# Recognition of ribosomal protein L7/L12 by a nanobody

A small protein surface that mixes hydrocarbon side chains with polar groups poses a double problem. A binder has to shield the hydrocarbon from water while supplying partners for the hydrogen-bonding groups that it buries along the way. Here the surface belonged to ribosomal protein L7/L12 from Streptomycetaceae, possibly a single domain of it, and the binder was a nanobody of 125 residues.

Target sequence: MADEYFLLVCDDVPHDVMLTDPGLRVMDVVQVVRRLTGLSLWHSEVLVTRVPAMIITGVPEEDAAAAVSALRDAGAQAETREQPEPDFPKH

Starting nanobody: QVQLQESGGGLVQAGGSLRLSCTTSGFTSSNFAISWFRQAPGEEREFVGAIDVARGMADYADSVEGRFTISRDNAKNTFYLQMNSLKTEDTAVYYCARARGGWLNIHNLKRYDVWGQGTQVTVSS

In silico complex, binder last:
Amino acid sequence: MADEYFLLVCDDVPHDVMLTDPGLRVMDVVQVVRRLTGLSLWHSEVLVTRVPAMIITGVPEEDAAAAVSALRDAGAQAETREQPEPDFPKH
Amino acid sequence: QVQLQESGGGLVQAGGSLRLSCTTSGFTSSNFAISWFRQAPGEEREFVGAIDVARGMADYADSVEGRFTISRDNAKNTFYLQMNSLKTEDTAVYYCARARGGWLNIHNLKRYDVWGQGTQVTVSS
């Protein structure tokens, strides 16, 4: 997702991305987490090995779904979740 | 009005320590990230580190890893950048910035919608 699109205000309910199981290809999953978040390799390894881990918070649903898809392609189990309570009517 | 203000900059000798503060005001949400960036004369702003407020976790650029630590006070109004083992290369204006939500593209300057005015840190040899 382009950074310019993210800067255009979205009304979508924010979503979190939860990694529940890194599967067998742990280092491939670590590389995906690092790419998605910008986190250091060390911190990305910590998240992947300490499941369940919330690796991304407060993003548009489309970005959360794309992240889950990338994690699953690397062999992990991952889910999206609506952020609790950030969706009360502000629109 | 959401505002950030840095303080604590100054002149320090190489090998020394300094603690910067980033005071927040007007924040109404607890789901945000605070990051520190720095800019030396003639350079682009460089990512220093970030803290995800919801998770209470921090991450740092390789150049400062192990020397700098980000923390938050108990009143949750102020974030600190503790800088140890300072080098002349750390000389820069340091900025704090806020992004809504947590970690996604934390090195991208466009993620941050509120910036402080900066505080000068000068490290002498």

All structures and changes in binding came from computational prediction, and none was measured in the laboratory. Residues are numbered sequentially along each chain, not by an antibody convention. Each candidate was made from the best design so far, called the reference, and compared with it. All edits were in the binder, within its three recognition loops, CDR1 to CDR3.

## Side chains of CDR2 and CDR3

The first candidate carried p.Arg55Phe, exchanging a positive charge in CDR2 for an aromatic ring. The starting nanobody could not be placed reliably on the target, so the partners of Arg55, like those of all its residues, were unknown. For this variant, the predicted strength of binding shrank. Its placement was also uncertain, and no contact could explain the loss.

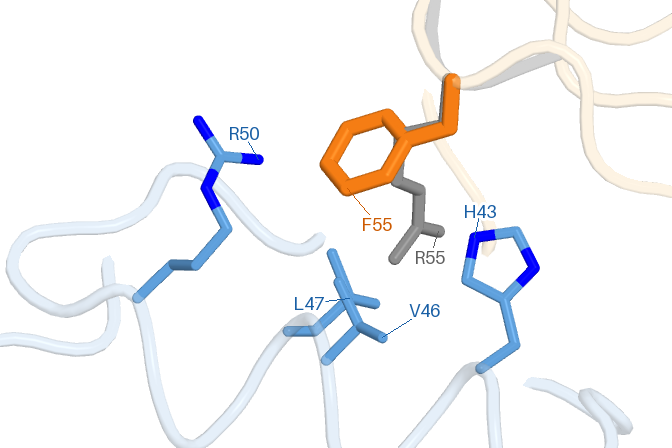
The p.Arg55Phe edit, with the old binder laid onto the new pose, the old side chain gray, the new one orange, and target His43, Val46, Leu47 and Arg50 blue. These views use one predicted model apiece and draw its polar contacts as dashes; a bond that most other predictions lack is treated as absent in the text.

Next, p.Asp59Glu lengthened an acidic side chain in CDR2, while p.Arg100Tyr put a phenol in place of a charge in CDR3. Due to these edits, the modelled interaction was undermined. No dependable pose emerged, and neither edit could be singled out.

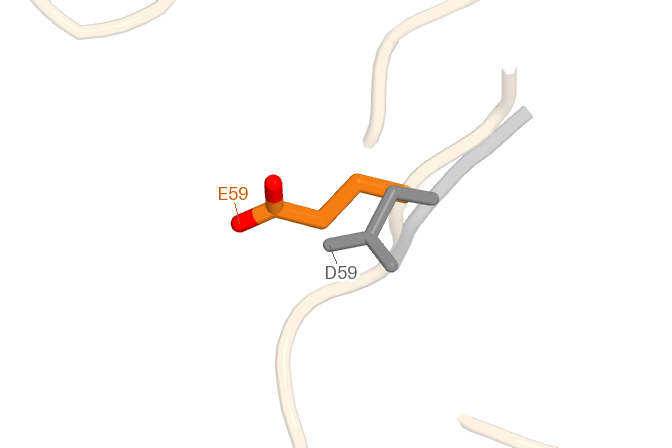
The p.Asp59Glu edit, with the old binder overlaid on the new pose and no target residue near enough to draw.

The edit p.Leu104Arg replaced a hydrophobic CDR3 residue with a charged one. Relative to the reference, it made the predicted interaction weaker. Arginine is costly to bury, which may have mattered, although the geometry remained unresolved.

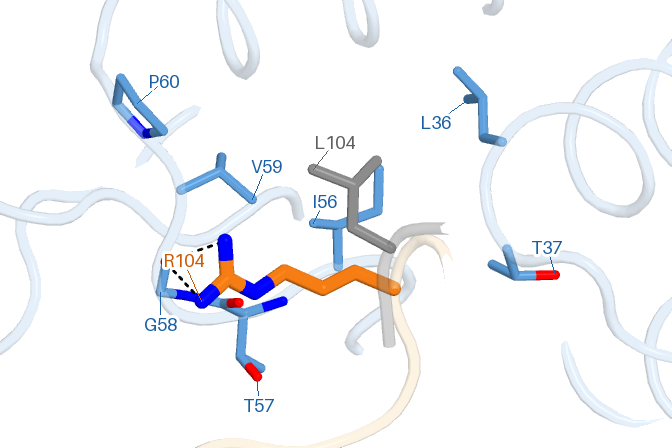
The p.Leu104Arg edit with target Leu36, Thr37 and Ile56 to Pro60.

Two residues along, p.Ile106Arg made a similar exchange. This variant's affinity was estimated to be lower than that of the reference. Without a trustworthy pose, the loss of hydrocarbon could not be distinguished from the arrival of charge.

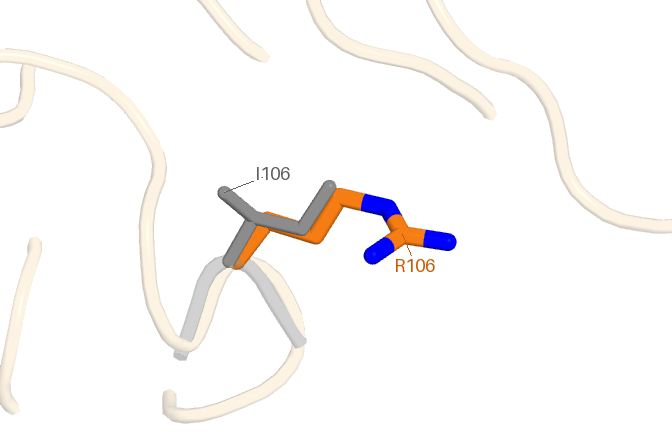
The p.Ile106Arg edit in overlay, with no target residue within drawing range.

In CDR2, p.Ala58Phe enlarged a methyl group into a benzyl group. The computed verdict was a probable impairment. The ring had no reliable contacts, so crowding was only a possible cause.

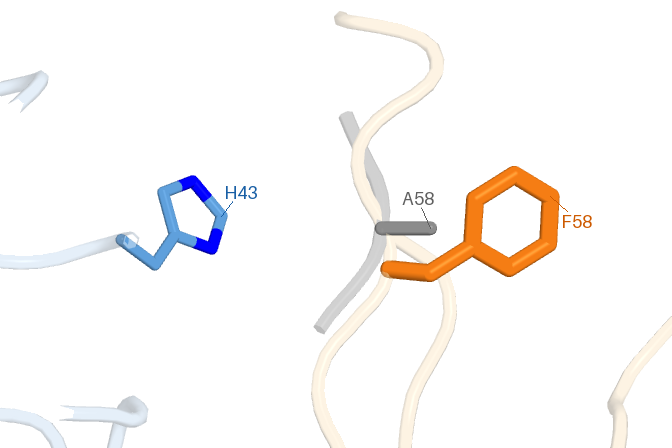
The p.Ala58Phe edit with target His43.

The pair p.Arg55Met and p.Arg111Leu removed a positive charge from each of CDR2 and CDR3. For this candidate, the expected strength of binding fell. The complex remained ill defined. Both replacements of Arg55 had now accompanied losses, although this one was not tested alone.

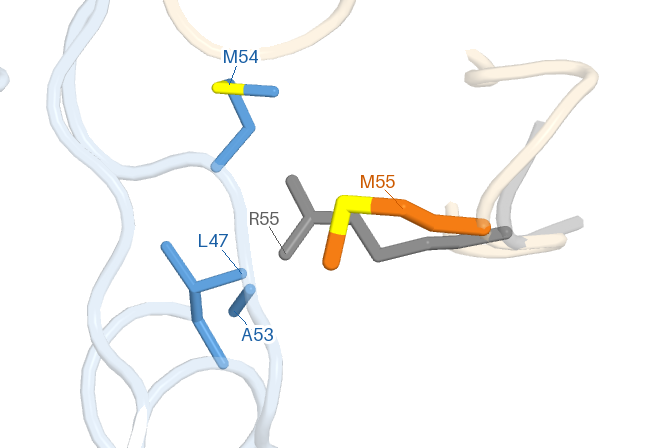
The p.Arg55Met edit in overlay, with target Leu47, Ala53 and Met54.

Another candidate combined p.Asp59Ser, which traded a carboxylate for a hydroxyl, with p.Ile106Leu, which moved a side-chain branch. Owing to the pair, the predicted interaction was undermined. No credible arrangement was available to show why.

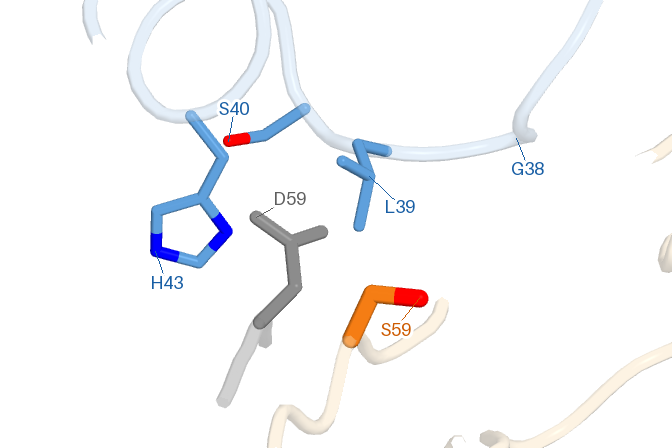
The p.Asp59Ser edit with target Gly38, Leu39, Ser40 and His43.

## The middle of CDR3 and the neighbouring loops

Within CDR3, p.Gly102Leu added a side chain where there had been none, and p.His107Glu introduced an acid. Relative to the reference, they made the modelled interaction neither clearly stronger nor weaker, and they were not kept. With the placement still unsettled, this was little evidence that either position was unimportant.

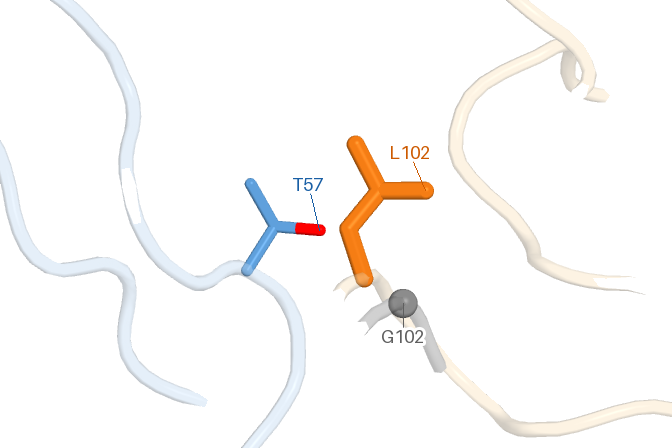
The p.Gly102Leu edit with target Thr57.

The edits p.Asp59Tyr and p.Gly102His added a ring to each of CDR2 and CDR3. The variant's affinity was estimated to be below that of the reference. Neither ring could be assigned a partner, leaving the cause open.

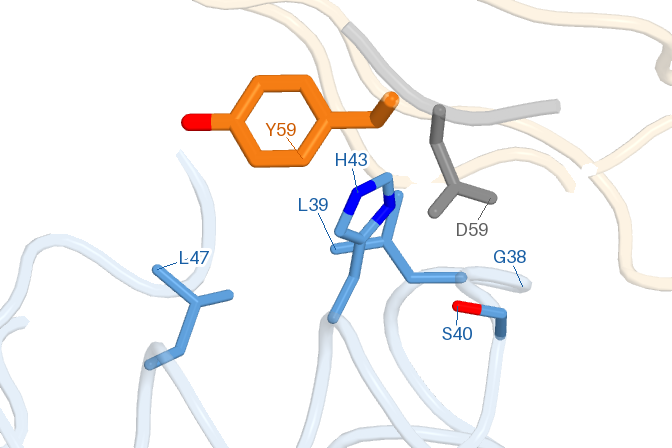
The p.Asp59Tyr edit with target Gly38, Leu39, Ser40, His43 and Leu47.

Two polar side chains became aliphatic with p.Asn31Leu in CDR1 and p.Asp59Ile in CDR2. The prediction was a probable impairment. Both edits removed hydrogen-bonding groups, but the pose was too doubtful to identify any lost bond.

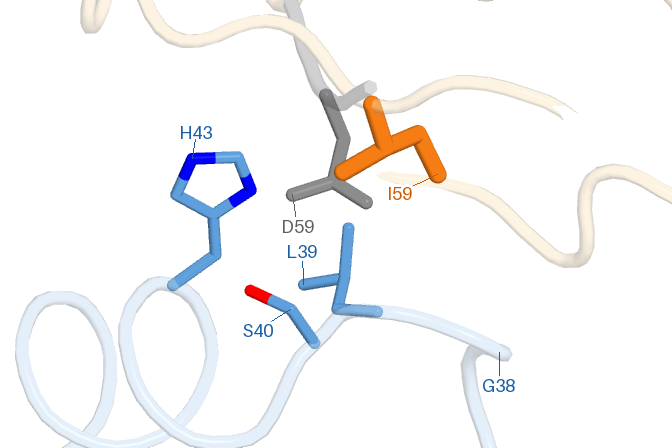
The p.Asp59Ile edit with target Gly38, Leu39, Ser40 and His43.

The next candidate altered CDR2 twice, through p.Met57His and p.Asp59Val. Its computed strength of binding shrank. Again there were no dependable contacts to account for the result.

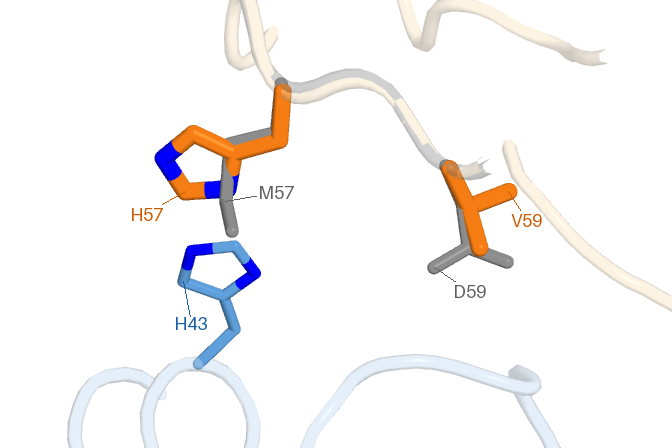
The p.Met57His and p.Asp59Val edits in overlay, with target His43.

In CDR3, p.Trp103Tyr reduced the size of an aromatic side chain, and p.Lys110Leu removed a charge. Due to the two edits, the modelled interaction was undermined. The nanobody's position stayed uncertain, and their effects could not be separated.

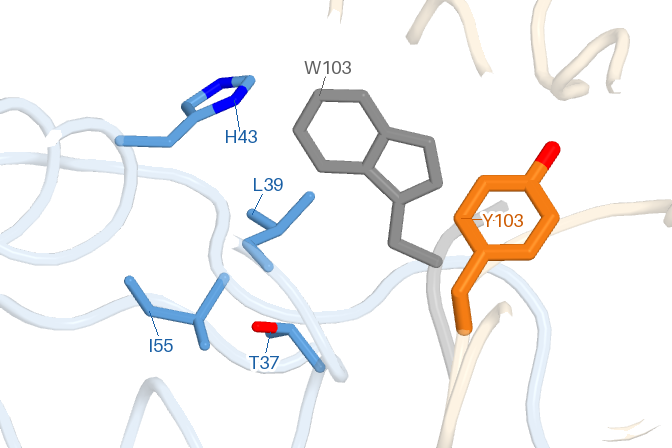
The p.Trp103Tyr edit with target Thr37, Leu39, His43 and Ile55.

Then p.Lys110Leu was made alone. Relative to the reference, still the starting nanobody, it made the predicted interaction weaker. No structural reason was apparent, but because this edit was unfavorable by itself, the preceding loss could not be pinned on Tyr103.

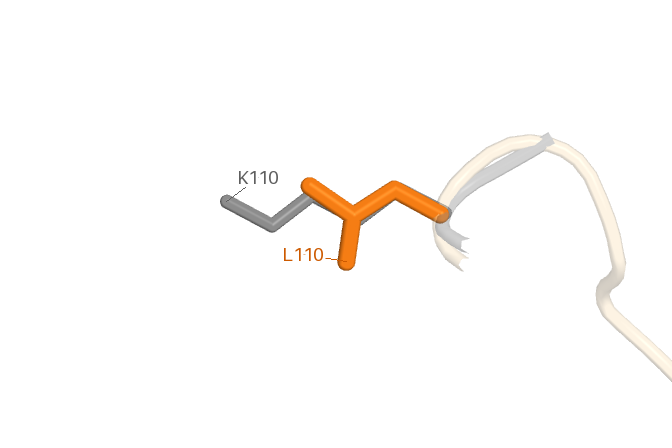
The p.Lys110Leu edit in overlay, with no target residue close enough to show.

## Binder positions 58 and 100

The edits p.Ala58Pro in CDR2 and p.Arg100Leu in CDR3 replaced two residues with no established contacts. This variant's affinity was estimated to be far higher than that of the reference. It became the new reference, and both edits were carried forward.

The nanobody now had a well-defined pose, yet Pro58 only grazed target His43, and Leu100 only brushed target Gly58. Such slight contacts did not explain so large a gain. Proline restricts the backbone and may have steadied CDR2 beside Asp59, while leucine may have removed an awkward charge or changed how CDR3 lay. Neither edit was isolated, so the credit belonged to the pair. Earlier candidates containing Phe58 or Tyr100 had lost ground, which suggested that the particular replacements, or their combination, mattered.

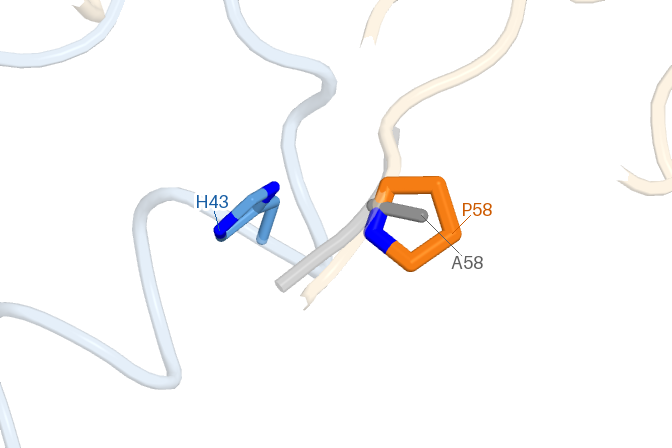
The p.Ala58Pro edit with target His43.

## The surface around target Leu39 and His43

The edit p.Asp59Val removed an aspartate that, in the new reference, lay against target Leu39, Ser40 and His43. It also formed hydrogen bonds to the backbone of Ser40 and the side chains of Ser40 and His43. The computed verdict was a probable impairment, and a large one. The defined pose disappeared, presumably because valine, though similar in size, had no side-chain oxygen to accept those bonds.

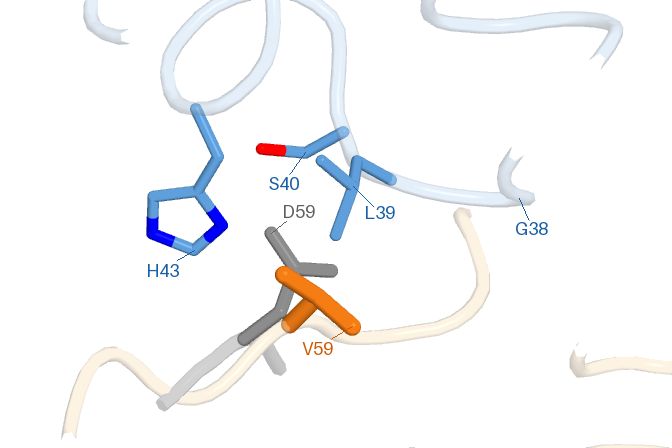
The p.Asp59Val edit with target Gly38, Leu39, Ser40 and His43.

Next, p.Trp103Tyr was made alone, replacing an indole that rested on target Thr37, Leu39 and His43. For this variant, the predicted strength of binding grew, and it became the reference. Tyr103 met the same three residues, while binder Ile106 lost its packing against target Leu39, so the contacts offered no evident reason for the gain. The smaller ring may simply have fitted better. An edit once seen in a losing pair had thus proved favorable on its own in a different background.

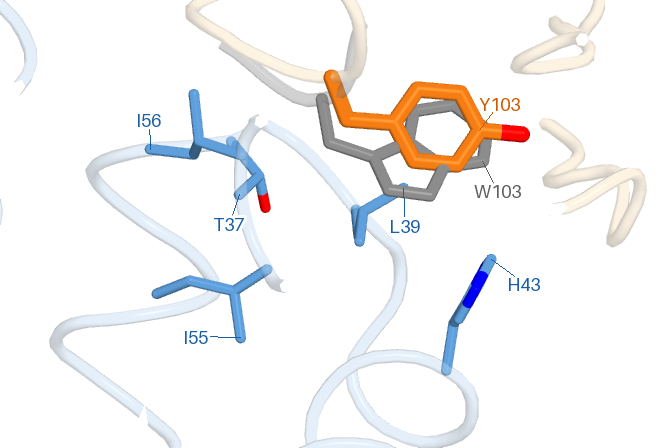
The p.Trp103Tyr edit with target Thr37, Leu39, His43, Ile55 and Ile56.

The pair p.Gly101Gln and p.Tyr103Thr changed a glycine in glancing contact with target Thr57 and Gly58, along with the ring covering target Thr37, Leu39 and His43. Due to these edits, the modelled interaction was severely undermined. The binder could no longer be placed with confidence. Glutamine may have crowded the target strand, or threonine may have been too short to stand in for the ring.

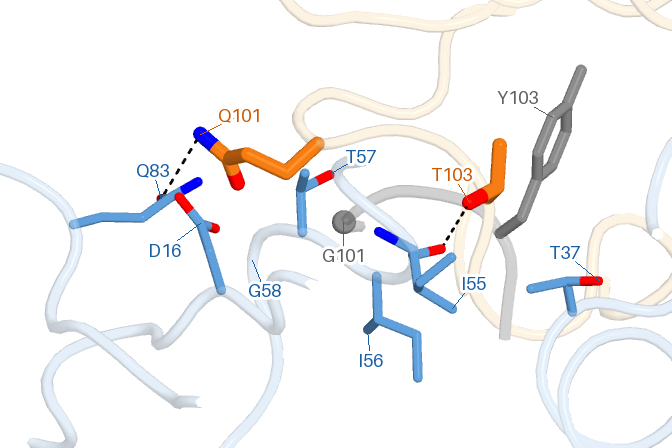
The p.Gly101Gln and p.Tyr103Thr edits with target Asp16, Thr37, Ile55 to Gly58 and Gln83.

With p.Asp59Tyr, a phenol replaced the carboxylate bonded to target Ser40 and His43. Relative to the reference, this made the predicted interaction far weaker, and no reliable pose survived. Tyrosine can form hydrogen bonds, but a single hydroxyl at the end of a bulky ring probably could not reproduce those of a compact carboxylate.

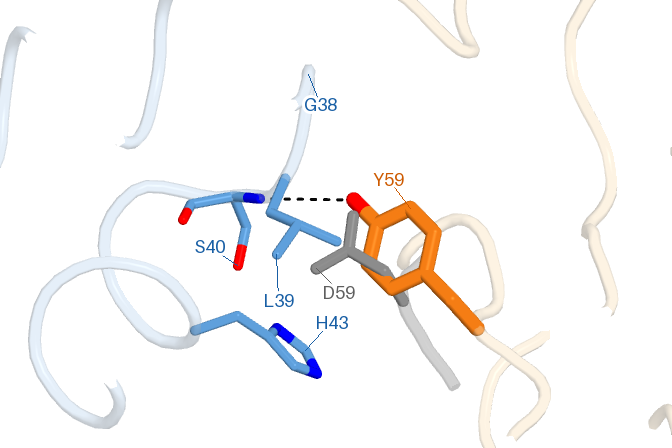
The p.Asp59Tyr edit with target Gly38, Leu39, Ser40 and His43.

The edit p.Tyr103Leu put an aliphatic side chain in place of the ring lying on target Thr37, Leu39 and His43. The variant's affinity was estimated to be far lower than that of the reference. Its placement became uncertain. Hydrophobicity alone appeared insufficient: tryptophan and tyrosine both offered a broad, flat face, which leucine, like threonine, lacked.

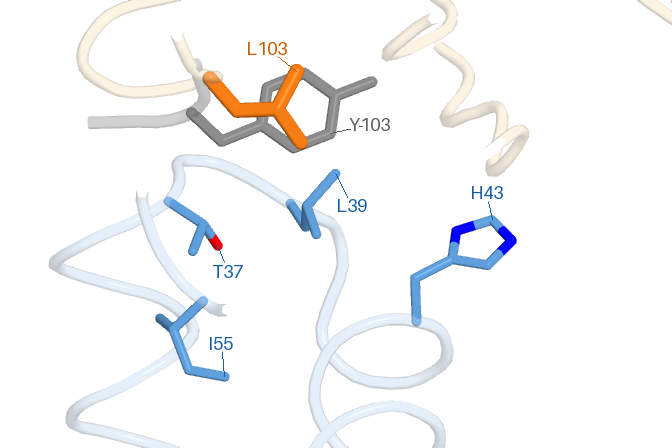
The p.Tyr103Leu edit with target Thr37, Leu39, His43 and Ile55.

## The interface as a whole

The best design carried p.Ala58Pro, p.Arg100Leu and p.Trp103Tyr. It was predicted to bind far better than the starting nanobody, through a confidently modelled interface.

Final nanobody: QVQLQESGGGLVQAGGSLRLSCTTSGFTSSNFAISWFRQAPGEEREFVGAIDVARGMPDYADSVEGRFTISRDNAKNTFYLQMNSLKTEDTAVYYCARALGGYLNIHNLKRYDVWGQGTQVTVSS

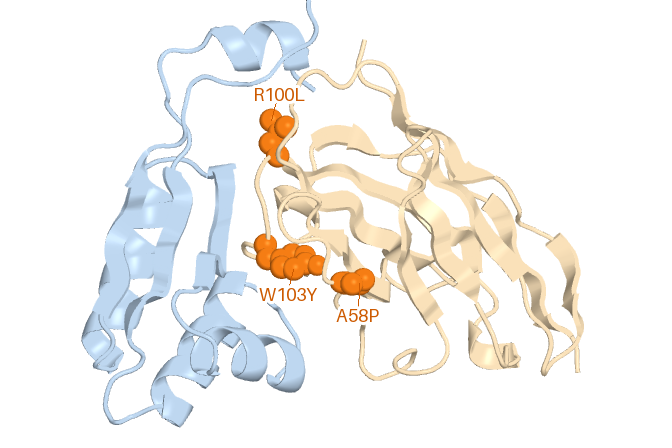
The whole final complex, with the target pale blue, the binder pale orange and the side chains that differ from the start as orange spheres.

Much of the modelled recognition ran through the backbone of CDR3. Binder Gly102 formed main-chain hydrogen bonds with target Thr57, Asn105 with target Leu36 and Thr37, and Ile106 with target Thr37. Binder Ile106 and His107 lay against target Gly38, with His107 also bonding to its backbone, while Leu104 nestled against target Ile56, Val59 and Asp63. From the other loops, Asn31 formed hydrogen bonds to target Thr57 and Gln83, Arg55 bonded to the backbone of target Met54, and Met57 joined Asp59 and Tyr103 around target His43.

The predictions most clearly favored two side chains in the binder: a short carboxylate at position 59, paired with target Ser40 and His43, and an aromatic ring at position 103, tyrosine ahead of tryptophan, over target Thr37, Leu39 and His43. They also favored Pro58 and Leu100 together, although both made little direct contact. More tentatively, since the relevant edits were made before a pose was established, they favored keeping Arg55, Lys110 and the hydrophobic residues at positions 104 and 106. They weighed against phenylalanine at 55 or 58 and arginine at 104 or 106, and most heavily against giving up the aspartate at 59 or the ring at 103.